The target is the membrane integrity-associated transporter subunit PqiC from Gemmatimonadaceae.

Target sequence: MNMRVRSSCLMVLAALLPLSACFKLSRQSPRLQQFVLSGAPPTSTAEVRAGRTLALRRIDLAAYLAVPAIIIRRGANEVVVSEFHRWGEDLSEGINRVVAANLAGAPSVRAVHVAPWQIGARHDFLVQLHVSRFEGIADSAATQGRIHLLASWDIISPGNGALLMRGTTDERGGSWRVGDYAGLVTELDAALSRMARDIAACVARFPNDSTPPASCGAAAQ

Starting minibinder sequence: MVEEIARLLRRLDPRARRRFRRLVRAARREGLPEYLRLLIRAAQREIDDIERAGPSPEALAQLFDDFFDNAEANYRQALAEFRARQ

Predicted complex (target, then binder):
Amino acid sequence: MNMRVRSSCLMVLAALLPLSACFKLSRQSPRLQQFVLSGAPPTSTAEVRAGRTLALRRIDLAAYLAVPAIIIRRGANEVVVSEFHRWGEDLSEGINRVVAANLAGAPSVRAVHVAPWQIGARHDFLVQLHVSRFEGIADSAATQGRIHLLASWDIISPGNGALLMRGTTDERGGSWRVGDYAGLVTELDAALSRMARDIAACVARFPNDSTPPASCGAAAQ
Amino acid sequence: MVEEIARLLRRLDPRARRRFRRLVRAARREGLPEYLRLLIRAAQREIDDIERAGPSPEALAQLFDDFFDNAEANYRQALAEFRARQ
């Protein structure tokens, strides 16, 4: 075999090896993680139930929350996001699903219709959610975070459009390790479940479809 | 069914009337007779309930907007399901 040909092949092969190494190093990037709200366990078919039928309107979500990013609040007016942690679904749809599932599981609730519902469906009440915060809270040096669910919920007469009751949820609880987005999502999911239970408890206090109670217990405004 | 639609149109305000006409026309054009039947029945009931309840002018406008927002969303769903069966 010719020495010049063998030397030329070795030089070509040696040149290709560094290119492969650089290519490998430049291809190592963090994986995108996507999160969905889990919701309540599947509801069983209700037997005969004495509860109310609710219509859950499409939620009114604050504009800055209507994004794929999971929001972390830093201080009073700064929010931060991760390029690598996102909602895996439209957030308003996920919130509606979790709230509807939790409402449907409550003893005071016979059925929940989520918008859009079948034409001609009848409801005892309309429920309108207004979510202004749905986020993690972690100051710059924090290693442990909290959550914030800030929402109001209107109970509305479907017959005449009257506002019958307004409740407020302001939850600043929960504990998650900063950077642990699965833990953050778990805490937010649990906060939605508690809010839904408060709404159902408020519905249970109505003596009839048109007379609001004096208050809705712990969530009363 | 033409007579029922005409009766309903006379009981609607101008904005709601335009939305009802548009939806009826669309359902006829696309060949969705079950949707149209449900729409007419639901509109009849909605108007009857509103007249009985006597809402304020502001609440009345909102009740019609809620009804037609939902009816239009149902139209889109019915049309998509029909086309998926083609």

Every structure described here, and every gain, loss or lack of change in binding, is computed rather than measured.

Trial 1 makes the swap D13N in a binder loop, where the aspartate has no lasting contact with the target. The prediction for D13N is that binding stays about level. The asparagine also stays clear of the target, so the charge here probably matters little. The starting design remains the template, the best design so far and the base for the next swap.

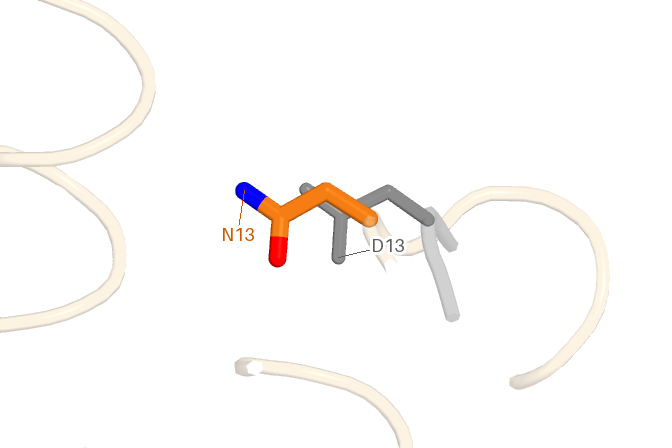
D13N, with the old side chain in gray and the new one in orange; target residues, blue in these close-ups, are too distant to appear here. In every panel, a dashed line is a polar contact in that particular model; a bond that most other predictions lack is treated as absent in the text.

Trial 2 is L63Y in helix 4, where the leucine rests against the target's loop residues N160 and G161. With L63Y, the complex is predicted to form far less readily. The tyrosine cannot be placed with confidence. Glycine has no side chain, so this contact probably lies close to the target's backbone, with little room for a ring. The swap is dropped.

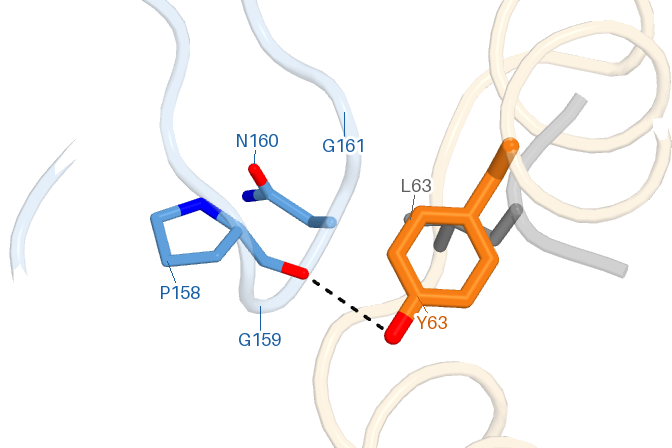
L63Y beside target residues P158, G159, N160 and G161.

Trial 3 is A42S in helix 3, where the alanine touches the target's I119. Modelling A42S suggests better binding. The serine keeps that contact, and the binder's L38, F67 and A71 now meet I119 too, while its Y35 and N74 no longer lie against it. The gain may come from this resettling around the isoleucine, since the new hydroxyl shows no hydrogen bond to the target. A42S enters the template.

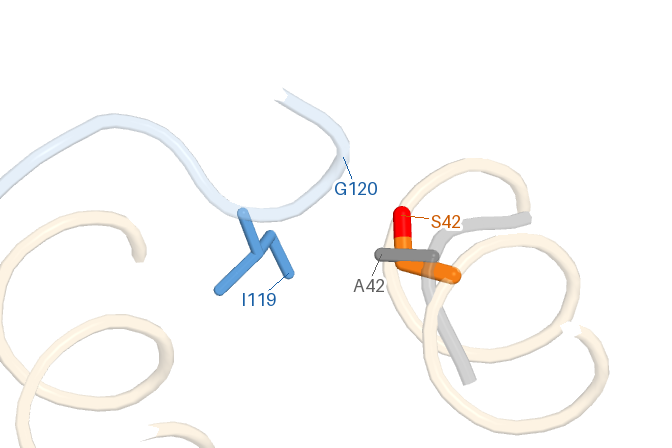
A42S with target residues I119 and G120.

Trial 4 is P33R, at a helix 3 proline that has no steady partner on the target. The computed call for P33R is that binding is sharply down. The arginine finds no partner either, but the binder's F67 and A71 lose contact with the target's I119, and its N74 loses a hydrogen bond to the I119 backbone. Proline restricts the backbone and may help position helix 3, which would make the effect indirect. P33 stays.

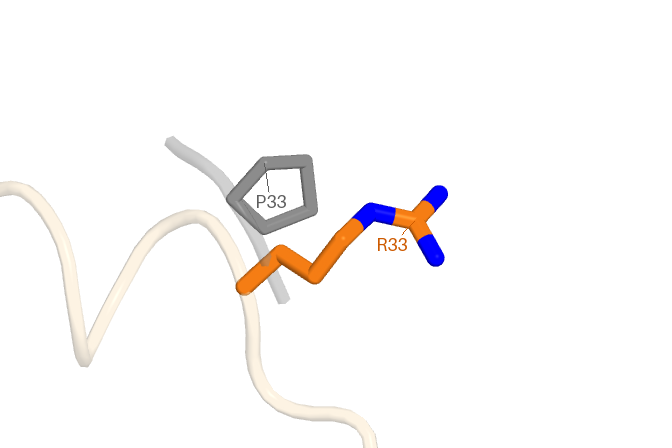
P33R, with no target residue near enough to be drawn.

Trial 5 is L38Q in helix 3, where the leucine lies against the target's Q118 and I119. After L38Q, the complex is expected to form much less readily. The glutamine only grazes those two residues. The binder's F67 and A71 also part from I119, and its P55 from the target's N160. A polar amide is probably a poor substitute for leucine in covering a hydrophobic side chain. The template keeps L38.

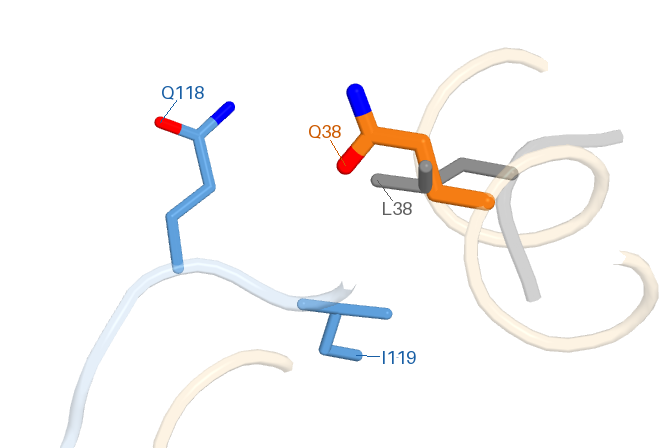
L38Q next to target residues Q118 and I119.

Trial 6 is P55L, in the binder loop between helices 3 and 4, where the proline touches the target's N160. The calculation for P55L points to far poorer binding. No reliable placement emerges for the leucine, so contacts cannot explain the loss. The rigid proline may be needed to shape the turn between the two binding helices, and it is retained.

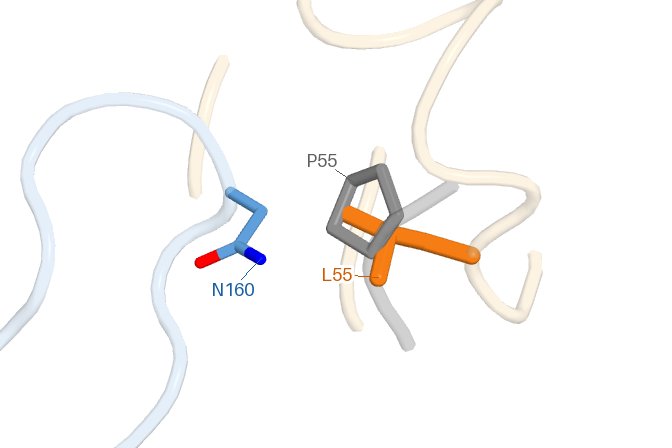
P55L with target residue N160.

Trial 7 returns to L63Y, now on the template carrying A42S, where the leucine still meets the target's N160 and G161. Predicted binding for L63Y falls steeply. The tyrosine's position is again uncertain, and the change at binder position 42 has apparently made no room for it. The template is unchanged.

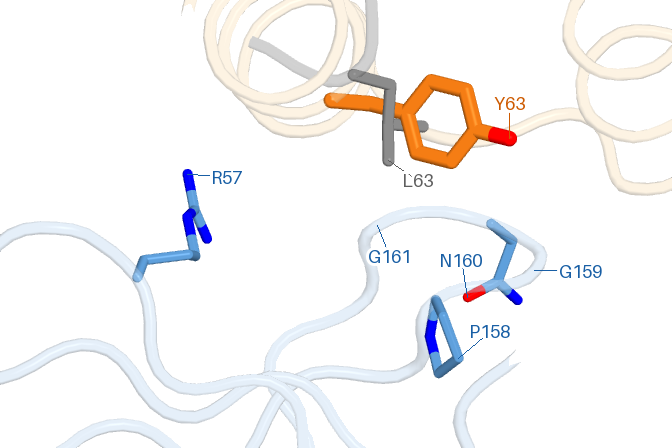
L63Y among target residues R57, P158, G159, N160 and G161.

Trial 8 is N74Q in helix 4, where the asparagine touches the target's Q118 and hydrogen bonds to the backbone of I119. With N74Q, the modelled complex forms about as readily as before. The glutamine keeps both interactions, adds a hydrogen bond to Q118 and leans on I119. Either amide seems to serve, and the cost of ordering a longer side chain may cancel the added contacts. The swap is not adopted.

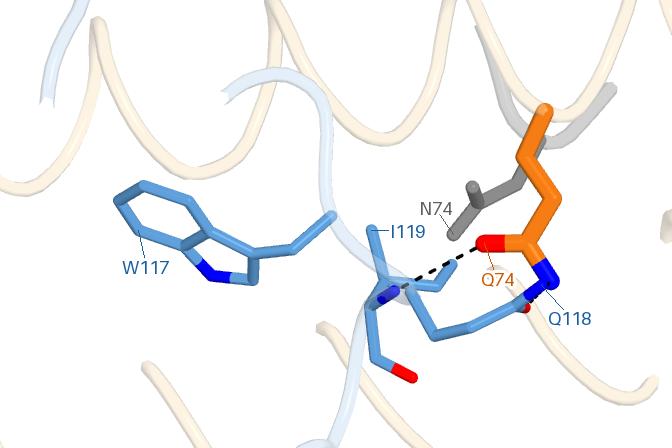
N74Q alongside target residues W117, Q118 and I119.

Trial 9 is L39Q in helix 3, at a leucine that touches the target's I119. Modelling L39Q suggests essentially unchanged binding. The glutamine still reaches I119, which gains contact with the binder's Y35 and N74 and loses it with S42, F67 and A71. Position 39 thus appears to accept a flexible polar side chain, and more than one arrangement around I119 seems workable. L39 remains in the template.

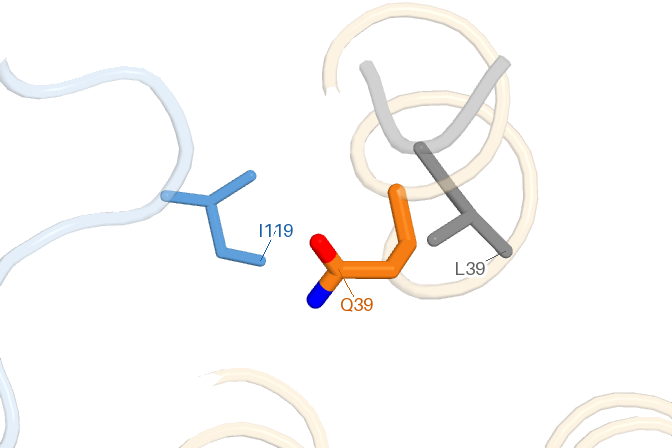
L39Q beside target residue I119.

Trial 10 is L39F, replacing the same leucine next to the target's I119. The call for L39F is a large drop in predicted binding. The phenylalanine hardly reaches I119, and the binder's L38, S42 and F67 lose their hold on that residue as Y35 and N74 move in. Because glutamine is tolerated, the likely trouble is the bulk and stiffness of the ring, which may displace its neighbours. The swap is discarded.

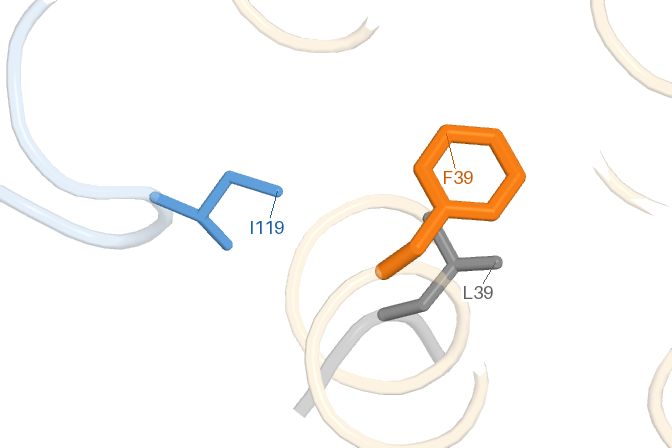
L39F beside target residue I119.

Trial 11 is N70Y in helix 4. The asparagine sits against the target's P116 and W117 and hydrogen bonds to the W117 backbone. Upon N70Y, the complex is predicted to form less readily. The tyrosine spreads over the target's A115, P116 and W117, and the binder's R45 settles against the target's G120, but the hydrogen bond to W117 is gone. Broader contact apparently does not repay the loss of a well placed amide. N70 stays.

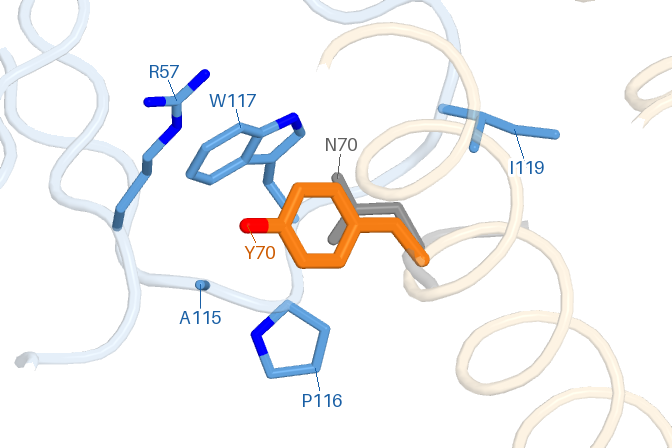
N70Y with target residues R57, A115, P116, W117 and I119.

Trial 12 is L79R, farther along helix 4, where the leucine makes no persistent contact with the target. The estimate for L79R indicates better binding. The arginine does not engage the target either, although the binder's D66 now nestles against the target's R57, its salt bridge partner. The contacts explain little here; arginine may suit this part of the helix better or shift it subtly. L79R joins A42S in the template.

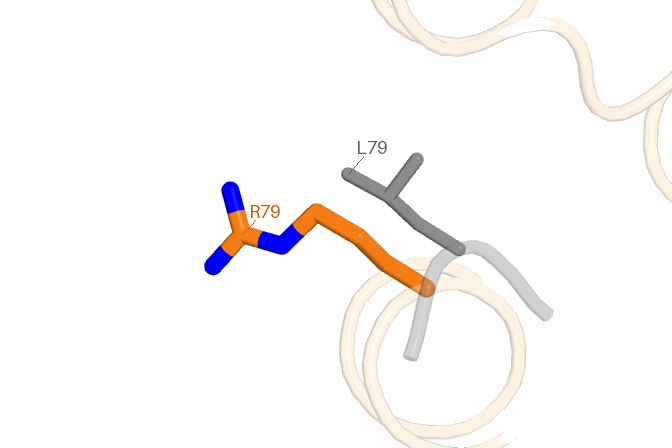
L79R, with no target residue close enough to show.

Trial 13 is L63F, at the helix 4 leucine lying against the target's N160 and G161. Computed binding for L63F is far down. The phenylalanine, like tyrosine before it, has no dependable modelled position. Since it lacks tyrosine's hydroxyl, the large aromatic ring they share is the likelier cause. The template keeps L63.

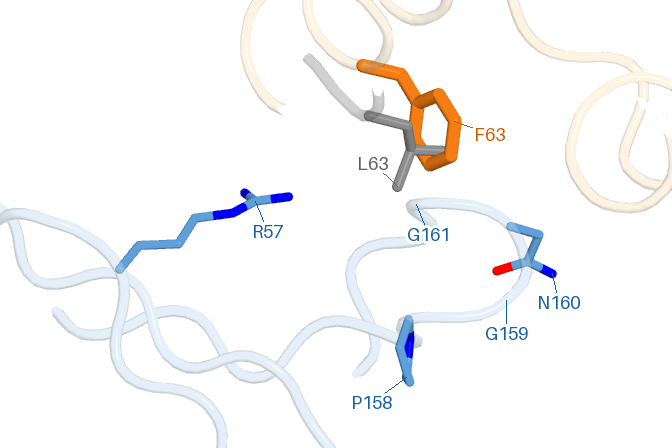
L63F among target residues R57, P158, G159, N160 and G161.

Trial 14 is V24L in helix 2, where the valine has no stable contact with the target. With V24L, the complex is expected to form more readily. The leucine is also away from the interface, and the binder's D66 loses its close packing with the target's R57 while keeping the salt bridge. These contacts do not account for the gain. Leucine favors helices more than valine does and may steady the binder's fold. V24L is carried forward.

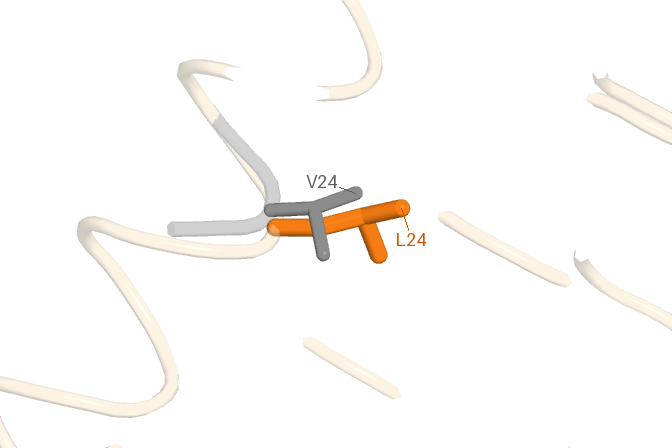
V24L, with no target residue in drawing range.

Trial 15 is D66L in helix 4, where the aspartate forms the salt bridge with the target's R57. Modelling D66L suggests much poorer binding. The leucine touches the target's R57, W117 and L126 but cannot pair with a charge. The binder's A59 leaves the target's G161, and although its Y35 and N74 come to rest on the target's I119, N74 loses its hydrogen bond to that residue's backbone. Hydrophobic contact probably cannot compensate for leaving the arginine without its partner. The swap is not kept.

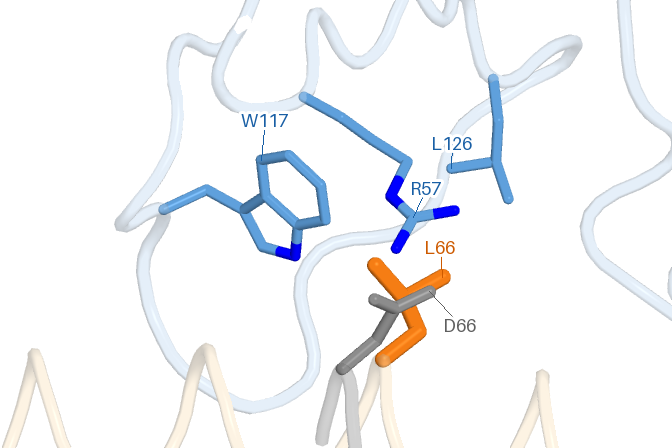
D66L with target residues R57, W117 and L126.

The best design overall is V24L/A42S/L79R. It is predicted to bind far better than the start, and its interface is modelled with confidence.

Final sequence: MVEEIARLLRRLDPRARRRFRRLLRAARREGLPEYLRLLIRSAQREIDDIERAGPSPEALAQLFDDFFDNAEANYRQARAEFRARQ

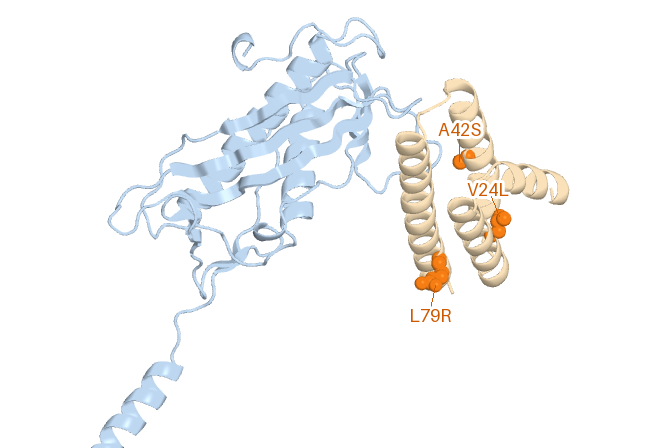
The final complex, with the target in pale blue, the binder in pale orange and the side chains changed by V24L/A42S/L79R as orange spheres.

The predictions favor a binder that lays helices 3 and 4 across the target's loops and surrounds its I119. The binder's L38, S42, F67 and A71 form that enclosure, with a hydrophobic side chain preferred at 38 and serine preferred to alanine at 42. Beside it, amides hydrogen bond to the target's backbone at W117 and I119: asparagine at binder position 70, and asparagine or glutamine at 74. The binder's acidic D66 pairs with the target's R57. Its D49 pairs with the target's R122 and its R45 bonds to the backbone of the target's G120, though no swap tests either. At the target's N160 and G161, the binder presents the compact nonpolar side chains of A53, P55, A59 and L63.

The predictions disfavor aromatic rings at binder positions 39, 63 and 70, glutamine at 38, and trading the salt bridge at 66 for hydrophobic contact. They also favor keeping the prolines at 33 and 55 and, away from the interface, placing leucine at 24 and arginine at 79, probably because these residues support the fold that presents the binding helices.